Fitting a minibinder to a fungal thioesterase

A greasy patch with polar edges poses a chemical problem: a binder must cover it without crowding it or stranding polar groups away from water. Here the patch spanned helices, strands and loops of a thioesterase/thiol ester dehydrase-isomerase from Pezizomycotina.

Target sequence: MPYLRFSPKAGHLIEPLLTIFCQGFDHDLMSNHLQVVSATAAPKGTVTFSLTVPPTYGNRMGNLHGGAAALIFDVCTTSALAPIAKPGYWQYAGVTRQLSCSYLRPVPVGSTVTVYAEVVHAGRRVATIKGEIRDKNGNVAVTCEHLKVSIDPVGGAAPPKVGGKL

Starting binder, 67 residues: MTMPENLDILKNNPNVEMTPERSLWLKIRVEAGKIDPELREALKRFLKKQSKRYDSEDIEEMLRKLA

Predicted starting complex, target first:
Amino acid sequence: MPYLRFSPKAGHLIEPLLTIFCQGFDHDLMSNHLQVVSATAAPKGTVTFSLTVPPTYGNRMGNLHGGAAALIFDVCTTSALAPIAKPGYWQYAGVTRQLSCSYLRPVPVGSTVTVYAEVVHAGRRVATIKGEIRDKNGNVAVTCEHLKVSIDPVGGAAPPKVGGKL
Amino acid sequence: MTMPENLDILKNNPNVEMTPERSLWLKIRVEAGKIDPELREALKRFLKKQSKRYDSEDIEEMLRKLA
């Protein structure tokens, strides 16, 4: 499924200041490069993306920069929580405790890769998510293990009250 | 991505900005079939108003998936 690209007619939209203040390090990746291919909620939260490596994500050798790969995994593995999230349960996707990458093969700039992410386990407070970038030939090029901690409110909301004594 | 936004905000705020984080989270939930009927209708209303901001082919594809 394609992301929502800006219309050629949009030019500079009337909300540029809010967009500028909200733009993060991962803005270009999410807005212009990641394409959602598939996702599941059961038996596990999973998501698969397609990505063509842009030149600005390359190292000096013309391959995917290790730091850019880590950013791709930060976004993509966090995204695997989306199918299983609900009010009070990973609703805000948590924060990263640890993100580890293993760089196994170079990924040339301009190549189209698959990024696969799977929630290995998600408890109430801690989730372990794995990620995998496969190159155009289907070989595993980079792997990721991502440990996240939930930031959903603790102590719980009061139970819903039965409305008035009708 | 550290703080994706709650999609339920669309149920009560049809003019909320569709940030990249919201858009990504939404696309993934649509793809996984995790959109309730109320949110589905709110999304249809939102997308029908977005032709000036977003590409019309992307809007039409999303509307087809929400049908």
């Amino acid at each position: 499924m394609p992301y929502l690209r800006f219309s050629p007619k949009a030019g500079h939209l009337i909300e540029p200041l809010l967009t500028i203040f909200c733009q993060g390090f991962d803005h270009d990746l999410m807005s212009n490069h990641l394409q959602v291919v598939s996702a599941t909620a059961a038996p596990k939260g999973t998501v698969t993306f397609s990505l063509t490596v842009p030149p600005t994500y390359g190292n000096r050798m013309g391959n995917l920069h290790g730091g850019a790969a880590a950013l791709i995994f930060d976004v993509c593995t966090t995204s695997a929580l989306a199918p299983i999230a609900k009010p009070g349960y990973w609703q805000y996707a948590g924060v990263t405790r640890q993100l580890s990458c293993s760089y196994l093969r170079p990924v040339p700039v301009g190549s189209t890769v698959t990024v696969y992410a799977e929630v290995v386990h998600a408890g109430r407070r801690v989730a372990t998510i794995k990620g995998e970038i496969r190159d155009k030939n289907g070989n595993v090029a980079v792997t990721c293990e991502h440990l996240k901690v939930s930031i959903d409110p603790v102590g719980g909301a009061a139970p819903p009250k039965v409305g008035g004594k009708l | 991505m550290t703080m994706p936004e709650n999609l339920d905000i669309l149920k009560n705020n049809p003019n909320v900005e569709m940030t990249p984080e919201r858009s990504l989270w939404l696309k993934i939930r649509v793809e996984a079939g995790k959109i309730d009927p109320e949110l589905r209708e709110a999304l249809k209303r939102f997308l029908k108003k977005q032709s000036k901001r977003y590409d019309s082919e992307d809007i039409e594809e999303m509307l087809r998936k929400l049908a």

The binder's second helix lay across the site, and each variant was made from the best design so far. All structures and outcomes were computed, and none was confirmed by experiment.

1. Binder Ala32, which rested on target Ala39, Thr40 and Pro83, was changed to Asn, and Lys65, which had no steady contact, to Arg. Due to these mutations, the predicted interaction was severely undermined. No reliable pose emerged, perhaps because an amide suited this largely nonpolar spot poorly.

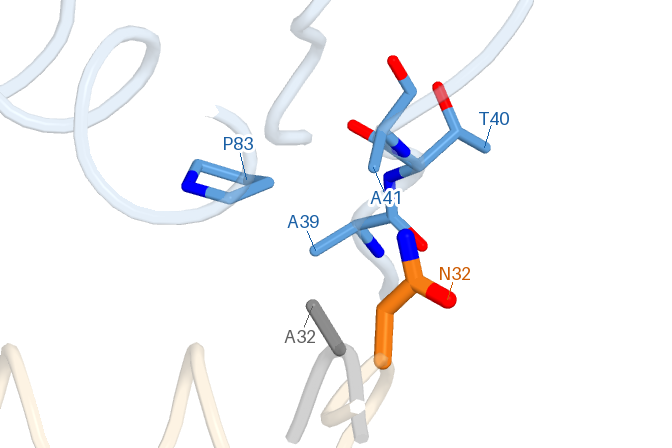
Ala32 to Asn near target Ala39, Thr40 and Pro83, with the old side chain gray, the new one orange and target residues blue. Throughout, dashed lines are the polar contacts of just the one model drawn; the text follows the consensus of the predictions, so the two can differ.

2. Binder Leu24, on target Met30, became Tyr, and Glu31, which grazed target Val36 to Ala39, became Pro. This was likely a far poorer binder than the best design so far. Its placement was uncertain; tyrosine may have crowded the interface, or proline may have disrupted the helix.

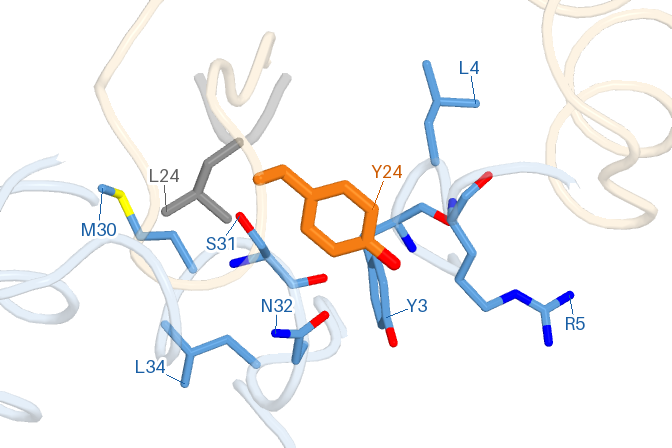
Leu24 to Tyr, overlaid on the earlier pose, near target Met30, Ser31 and Leu34.

3. Binder Ile28 went to Ala and Glu31 to Lys. The isoleucine had nestled among target Val36, Val47, Phe49, Ser79, Ala82 and Pro83, with the glutamate at the margin. Predicted affinity decreased, and no dependable pose remained. Alanine probably underfilled this pocket, although the charge reversal may also have mattered.

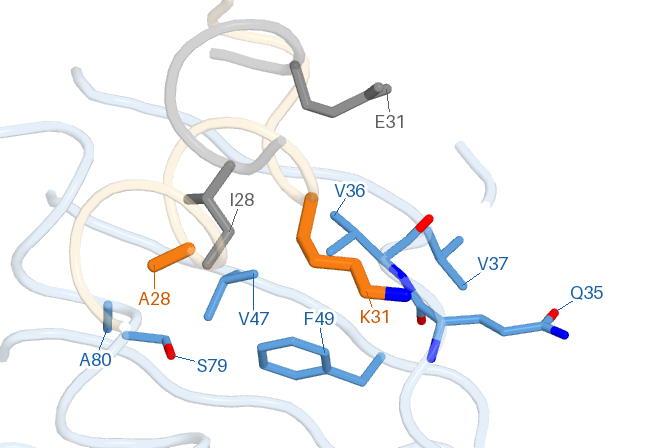
Ile28 to Ala and Glu31 to Lys, overlaid on the earlier pose, near target Val36, Val47 and Phe49.

4. Binder Asp58, in the fourth helix and against target Leu4, was changed to Thr. Under this mutation, modelled affinity held steady, and Asp58 was retained. Threonine found no steady partner, and a shifted pose lost the contacts of binder Leu47 with target Leu4 and binder Tyr54 with target Phe6. These outlying contacts apparently contributed little.

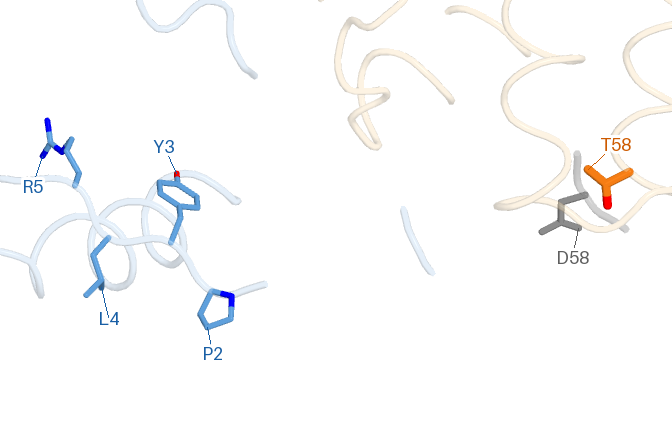
Asp58 to Thr near target Tyr3, Leu4 and Arg5.

5. Binder Pro20, on target His27 and Met30, became Ser, and Leu24, also on Met30, became Lys. Binding was predicted to be greatly weakened. The binder could not be placed reliably, plausibly because polar groups had replaced the hydrocarbon covering the methionine.

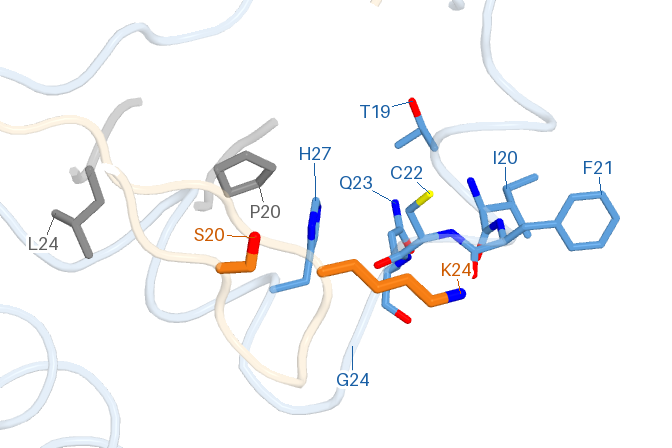
Pro20 to Ser and Leu24 to Lys, overlaid on the earlier pose, near target Phe21, Gly24 and His27.

6. Binder Lys27, which leaned on target Val36, was changed to Val. Following this mutation, the target was expected to be bound about as well as before, so Lys27 stayed. Valine kept Val36 and reached target Met1 and Pro2, while binder Asp58 met target Tyr3. Extra contact with the target's chain end seemed worth little.

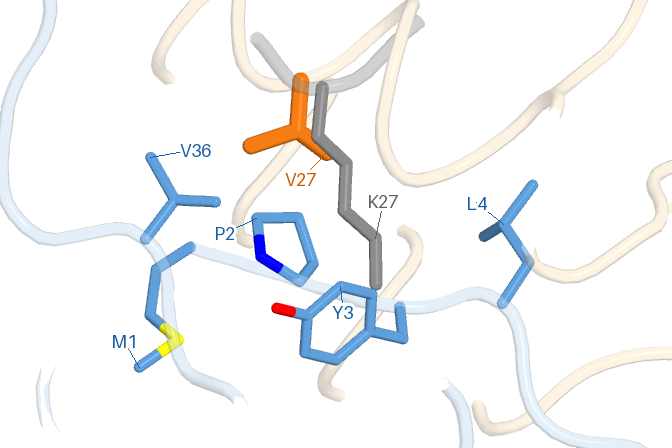
Lys27 to Val near target Met1, Pro2 and Val36.

7. Binder Leu24, on target Met30, went to Ile, and Trp25, spread over target Leu81, Ala82 and Ala93, went to Tyr. The modelled interaction suffered heavily, leaving no trustworthy pose. Both mutations looked conservative, but isoleucine branches closer to the backbone and tyrosine offers a smaller ring system, so either could have spoiled the fit.

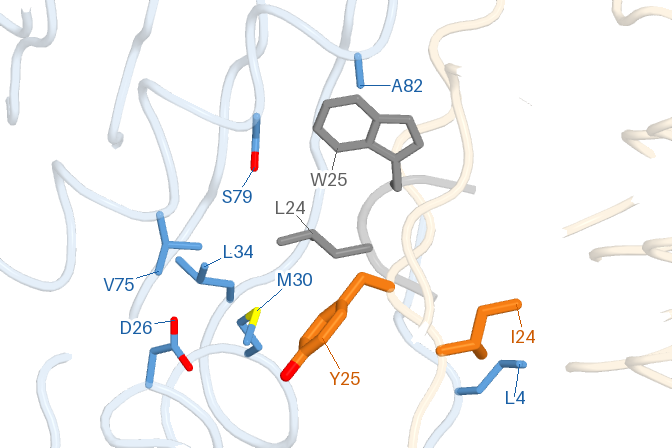
Leu24 to Ile and Trp25 to Tyr, overlaid on the earlier pose, near target Met30, Leu34 and Ala82.

8. Binder Glu21, touching target Met30 and close to the like charge of target Asp26, became Gln. Ala32, on target Ala39, Thr40 and Pro83, became Val. This was likely a better binder, and it became the best design so far. Both positions kept their packing partners. In a shifted pose, binder Trp25 gained target Thr78 and Ala85, binder Arg53 made a backbone hydrogen bond with target Lys9, and binder Met1 lost its contacts. Relief of repulsion, fuller packing, or both could explain the gain.

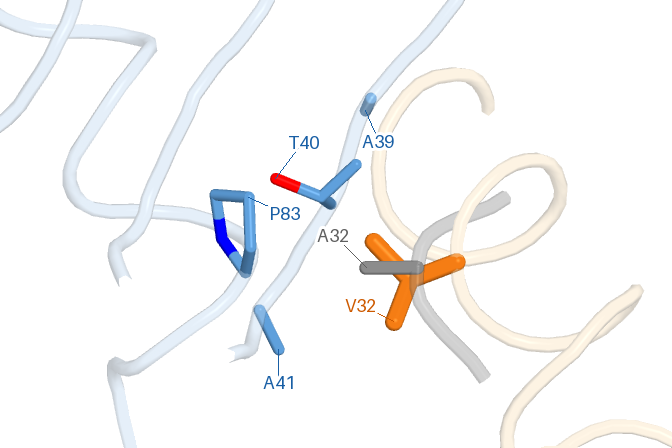
Ala32 to Val near target Ala39, Thr40 and Pro83.

9. Binder Lys11, without a steady contact, was changed to Leu, and Ile28, in the pocket lined by target Val36, Val47 and Phe49, to His. Computed affinity fell far below that of the best design so far. No convincing pose was found, and a polar ring in a greasy pocket was the likelier cause.

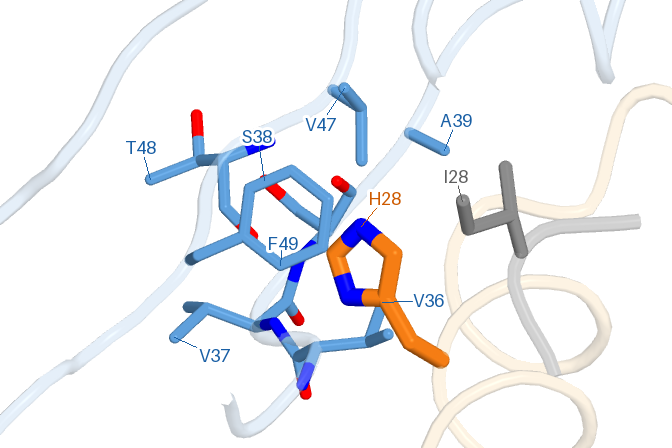
Ile28 to His, overlaid on the earlier pose, near target Val36, Val47 and Phe49.

10. Binder Ile28, in that same pocket, was changed to Val alone. Predicted affinity went up, and the mutation was carried forward. Valine kept all of isoleucine's partners except target Ser79. As the pose shifted, binder Met1 hydrogen-bonded to the target at Asp74 and binder Met3 met target Tyr92, while some contacts, including binder Trp25 with target Thr78, lapsed. Losing one carbon may have let the helix seat better while still filling the pocket, as alanine presumably had not.

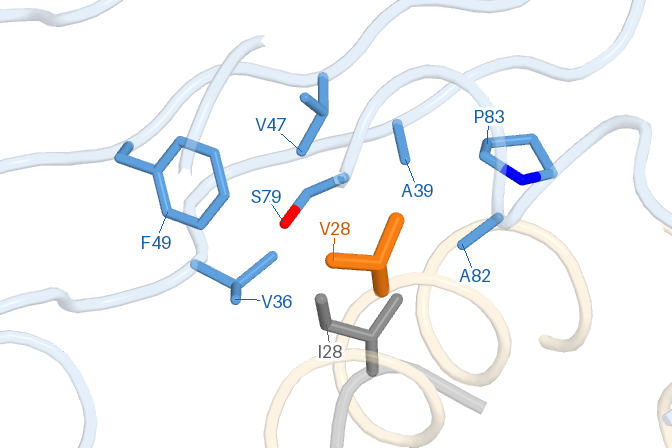
Ile28 to Val near target Val36, Val47, Phe49 and Ser79.

11. Binder Leu24, by then against target Met30 and Phe49, became Pro. Binding was predicted to be much weaker, with no reliable pose. Proline lacks leucine's reach and cannot donate a backbone hydrogen bond, so both packing and helix probably suffered.

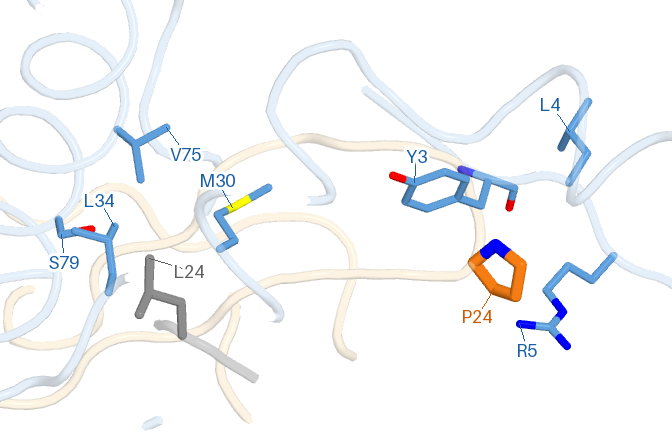
Leu24 to Pro, overlaid on the earlier pose, near target Met30, Leu34 and Val75.

12. Binder Met3 went to Leu, Trp25 to His, Glu31 to Gln and Val32 to Asn. On the target, Met3 had touched Tyr92 and Ala93; Trp25, Leu81, Ala82, Ala85 and Ala93; Glu31, Ser38 and Ala39; and Val32, Ala39, Thr40 and Pro83. The target was expected to be bound far worse, and the pose was unresolved. No mutation could be singled out, though shrinking Trp25 and placing Asn at 32 both echoed earlier losses.

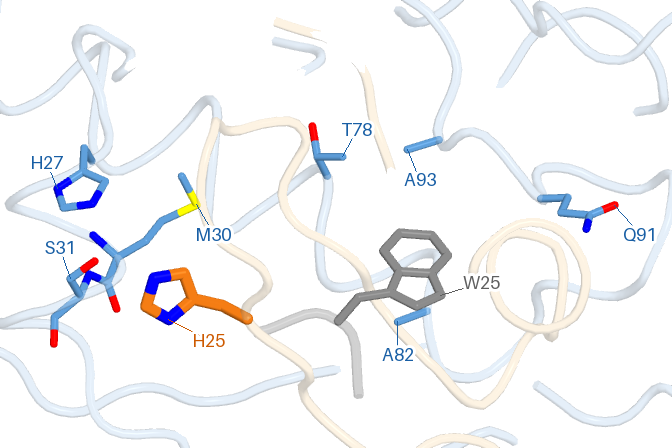
Trp25 to His, overlaid on the earlier pose, near target Thr78, Ala82 and Ala93.

13. Binder Glu17, a loop residue then salt-bridged to target Arg5, became Trp, and Pro20, on target His27 and Met30, became Ser. Due to this pair, the predicted interaction was undermined. In a different pose, tryptophan lay on target Thr19 and Phe21, while serine kept Met30 and hydrogen-bonded to target His27 and Ser31. These contacts apparently did not repay the loss of the salt bridge and the proline's fit.

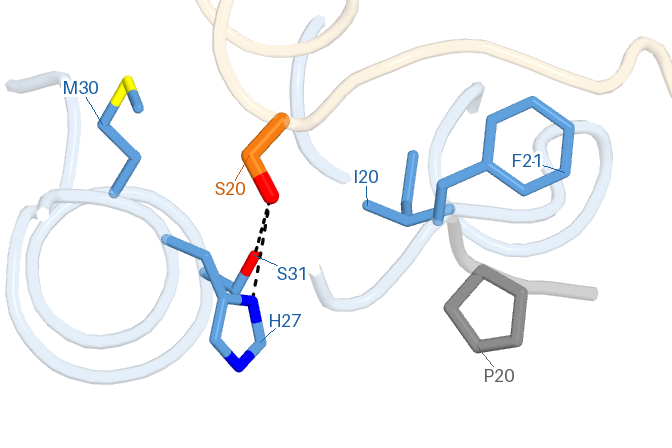
Pro20 to Ser, with the old binder overlaid on the new pose, near target His27, Met30 and Ser31.

14. Binder Glu38, in the third helix with no steady contact, was changed to Asp. The variant was likely on par with the best design so far and was not kept. Aspartate found no partner either, as expected for a shorter acid away from the interface.

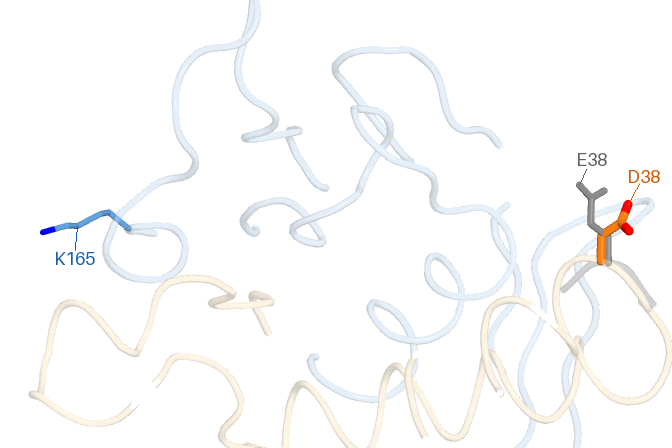
Glu38 to Asp, with target Lys165.

15. Binder Asn15, a loop residue without a steady partner, became Gln, and Pro20, on target His27 and Met30, became Ile. Modelled affinity decreased sharply, and the binder had no settled placement. Proline suits the start of a helix, so its shape may have mattered beyond its greasiness.

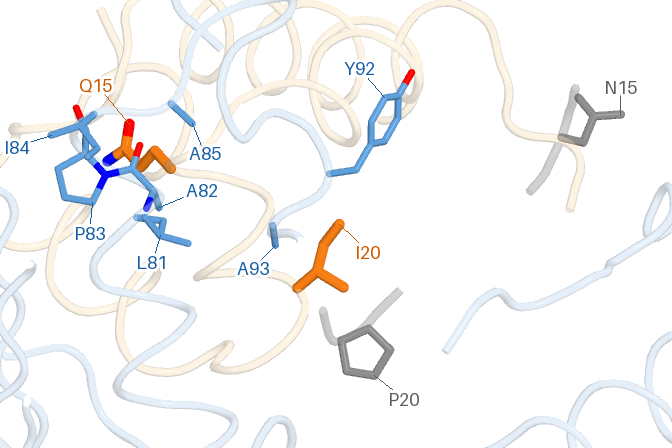
Asn15 to Gln and Pro20 to Ile, overlaid on the earlier pose, with target Leu81, Ala82 and Pro83.

16. Binder Asn6, which brushed target Gln91 and Tyr92, went to His, and Ile35, without a steady contact, to Val. Under these mutations, predicted affinity rose, and both were carried forward. Neither new residue steadily touched the target. The pose shifted, bringing binder Met18 and Ser23 onto target Phe6 but binder Lys27 near the like charge of target Arg5. The contacts did not clearly explain the gain.

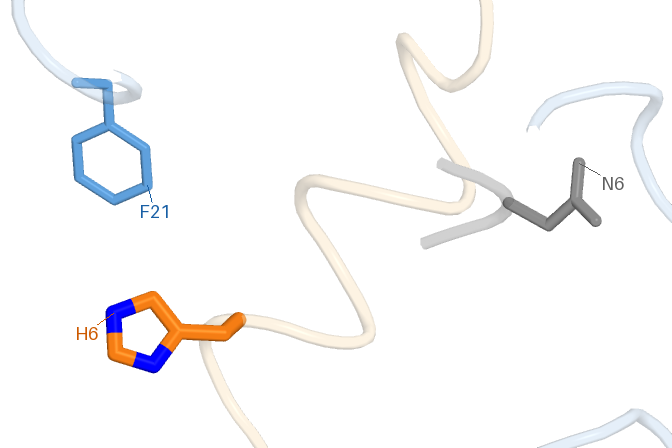
Asn6 to His, with the old binder overlaid on the new pose, and target Phe21.

17. Binder His6 became Glu, Ser23 became Ile, Glu38 became Lys and Ala67 became Gln. Ser23 had rested on target Phe6, Glu38 had skimmed target Lys165, and the others had no steady partner. Predicted binding improved, and the set was kept. None of the new residues held a steady contact, but in a shifted pose binder Glu5 met target Gln91 and binder Asp8 met target Pro87. Binder Lys27 left target Arg5, while binder Arg29 and Val32 lost target Leu166 and Ala41, respectively. The benefit was probably indirect.

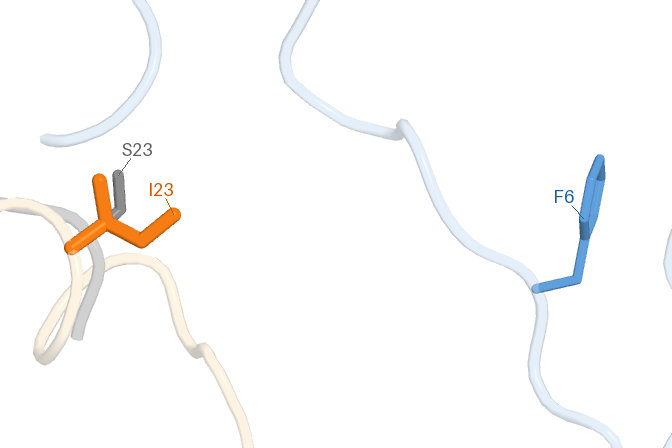
Ser23 to Ile, with target Phe6.

Variant 17 was the best design overall, with a confidently modelled interface and far better predicted binding than the start. It carried the new residues Glu6, Gln21, Ile23, Val28, Val32, Val35, Lys38 and Gln67.

Final binder: MTMPEELDILKNNPNVEMTPQRILWLKVRVEVGKVDPKLREALKRFLKKQSKRYDSEDIEEMLRKLQ

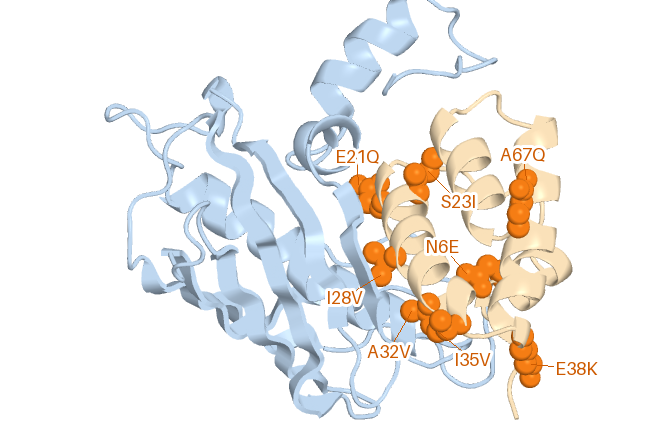
The final complex, with the target pale blue, the binder pale orange and side chains that differ from the start as orange spheres.

The predictions favored a closely fitted, mostly nonpolar face on the binder's second helix. Binder Pro20 and Leu24 covered target Met30, alongside a neutral Gln21 in place of an acid near target Asp26. Binder Trp25 laid a broad ring over target Leu81, Ala82, Ala85 and Ala93, and binder Arg29, never varied, hydrogen-bonded to the target backbone at Ala82 and Ala85. Small nonpolar side chains suited binder positions 28, in the Val36, Val47 and Phe49 pocket, and 32, beside target Pro83; only at 28 was valine's benefit isolated.

The predictions argued against polar groups at 24, 28 or 32, alanine at 28, proline within the helix, and replacing Pro20, Leu24 or Trp25, although most of this evidence came from combined mutations. They also favored fitting this central face over collecting contacts with the target's N-terminal segment.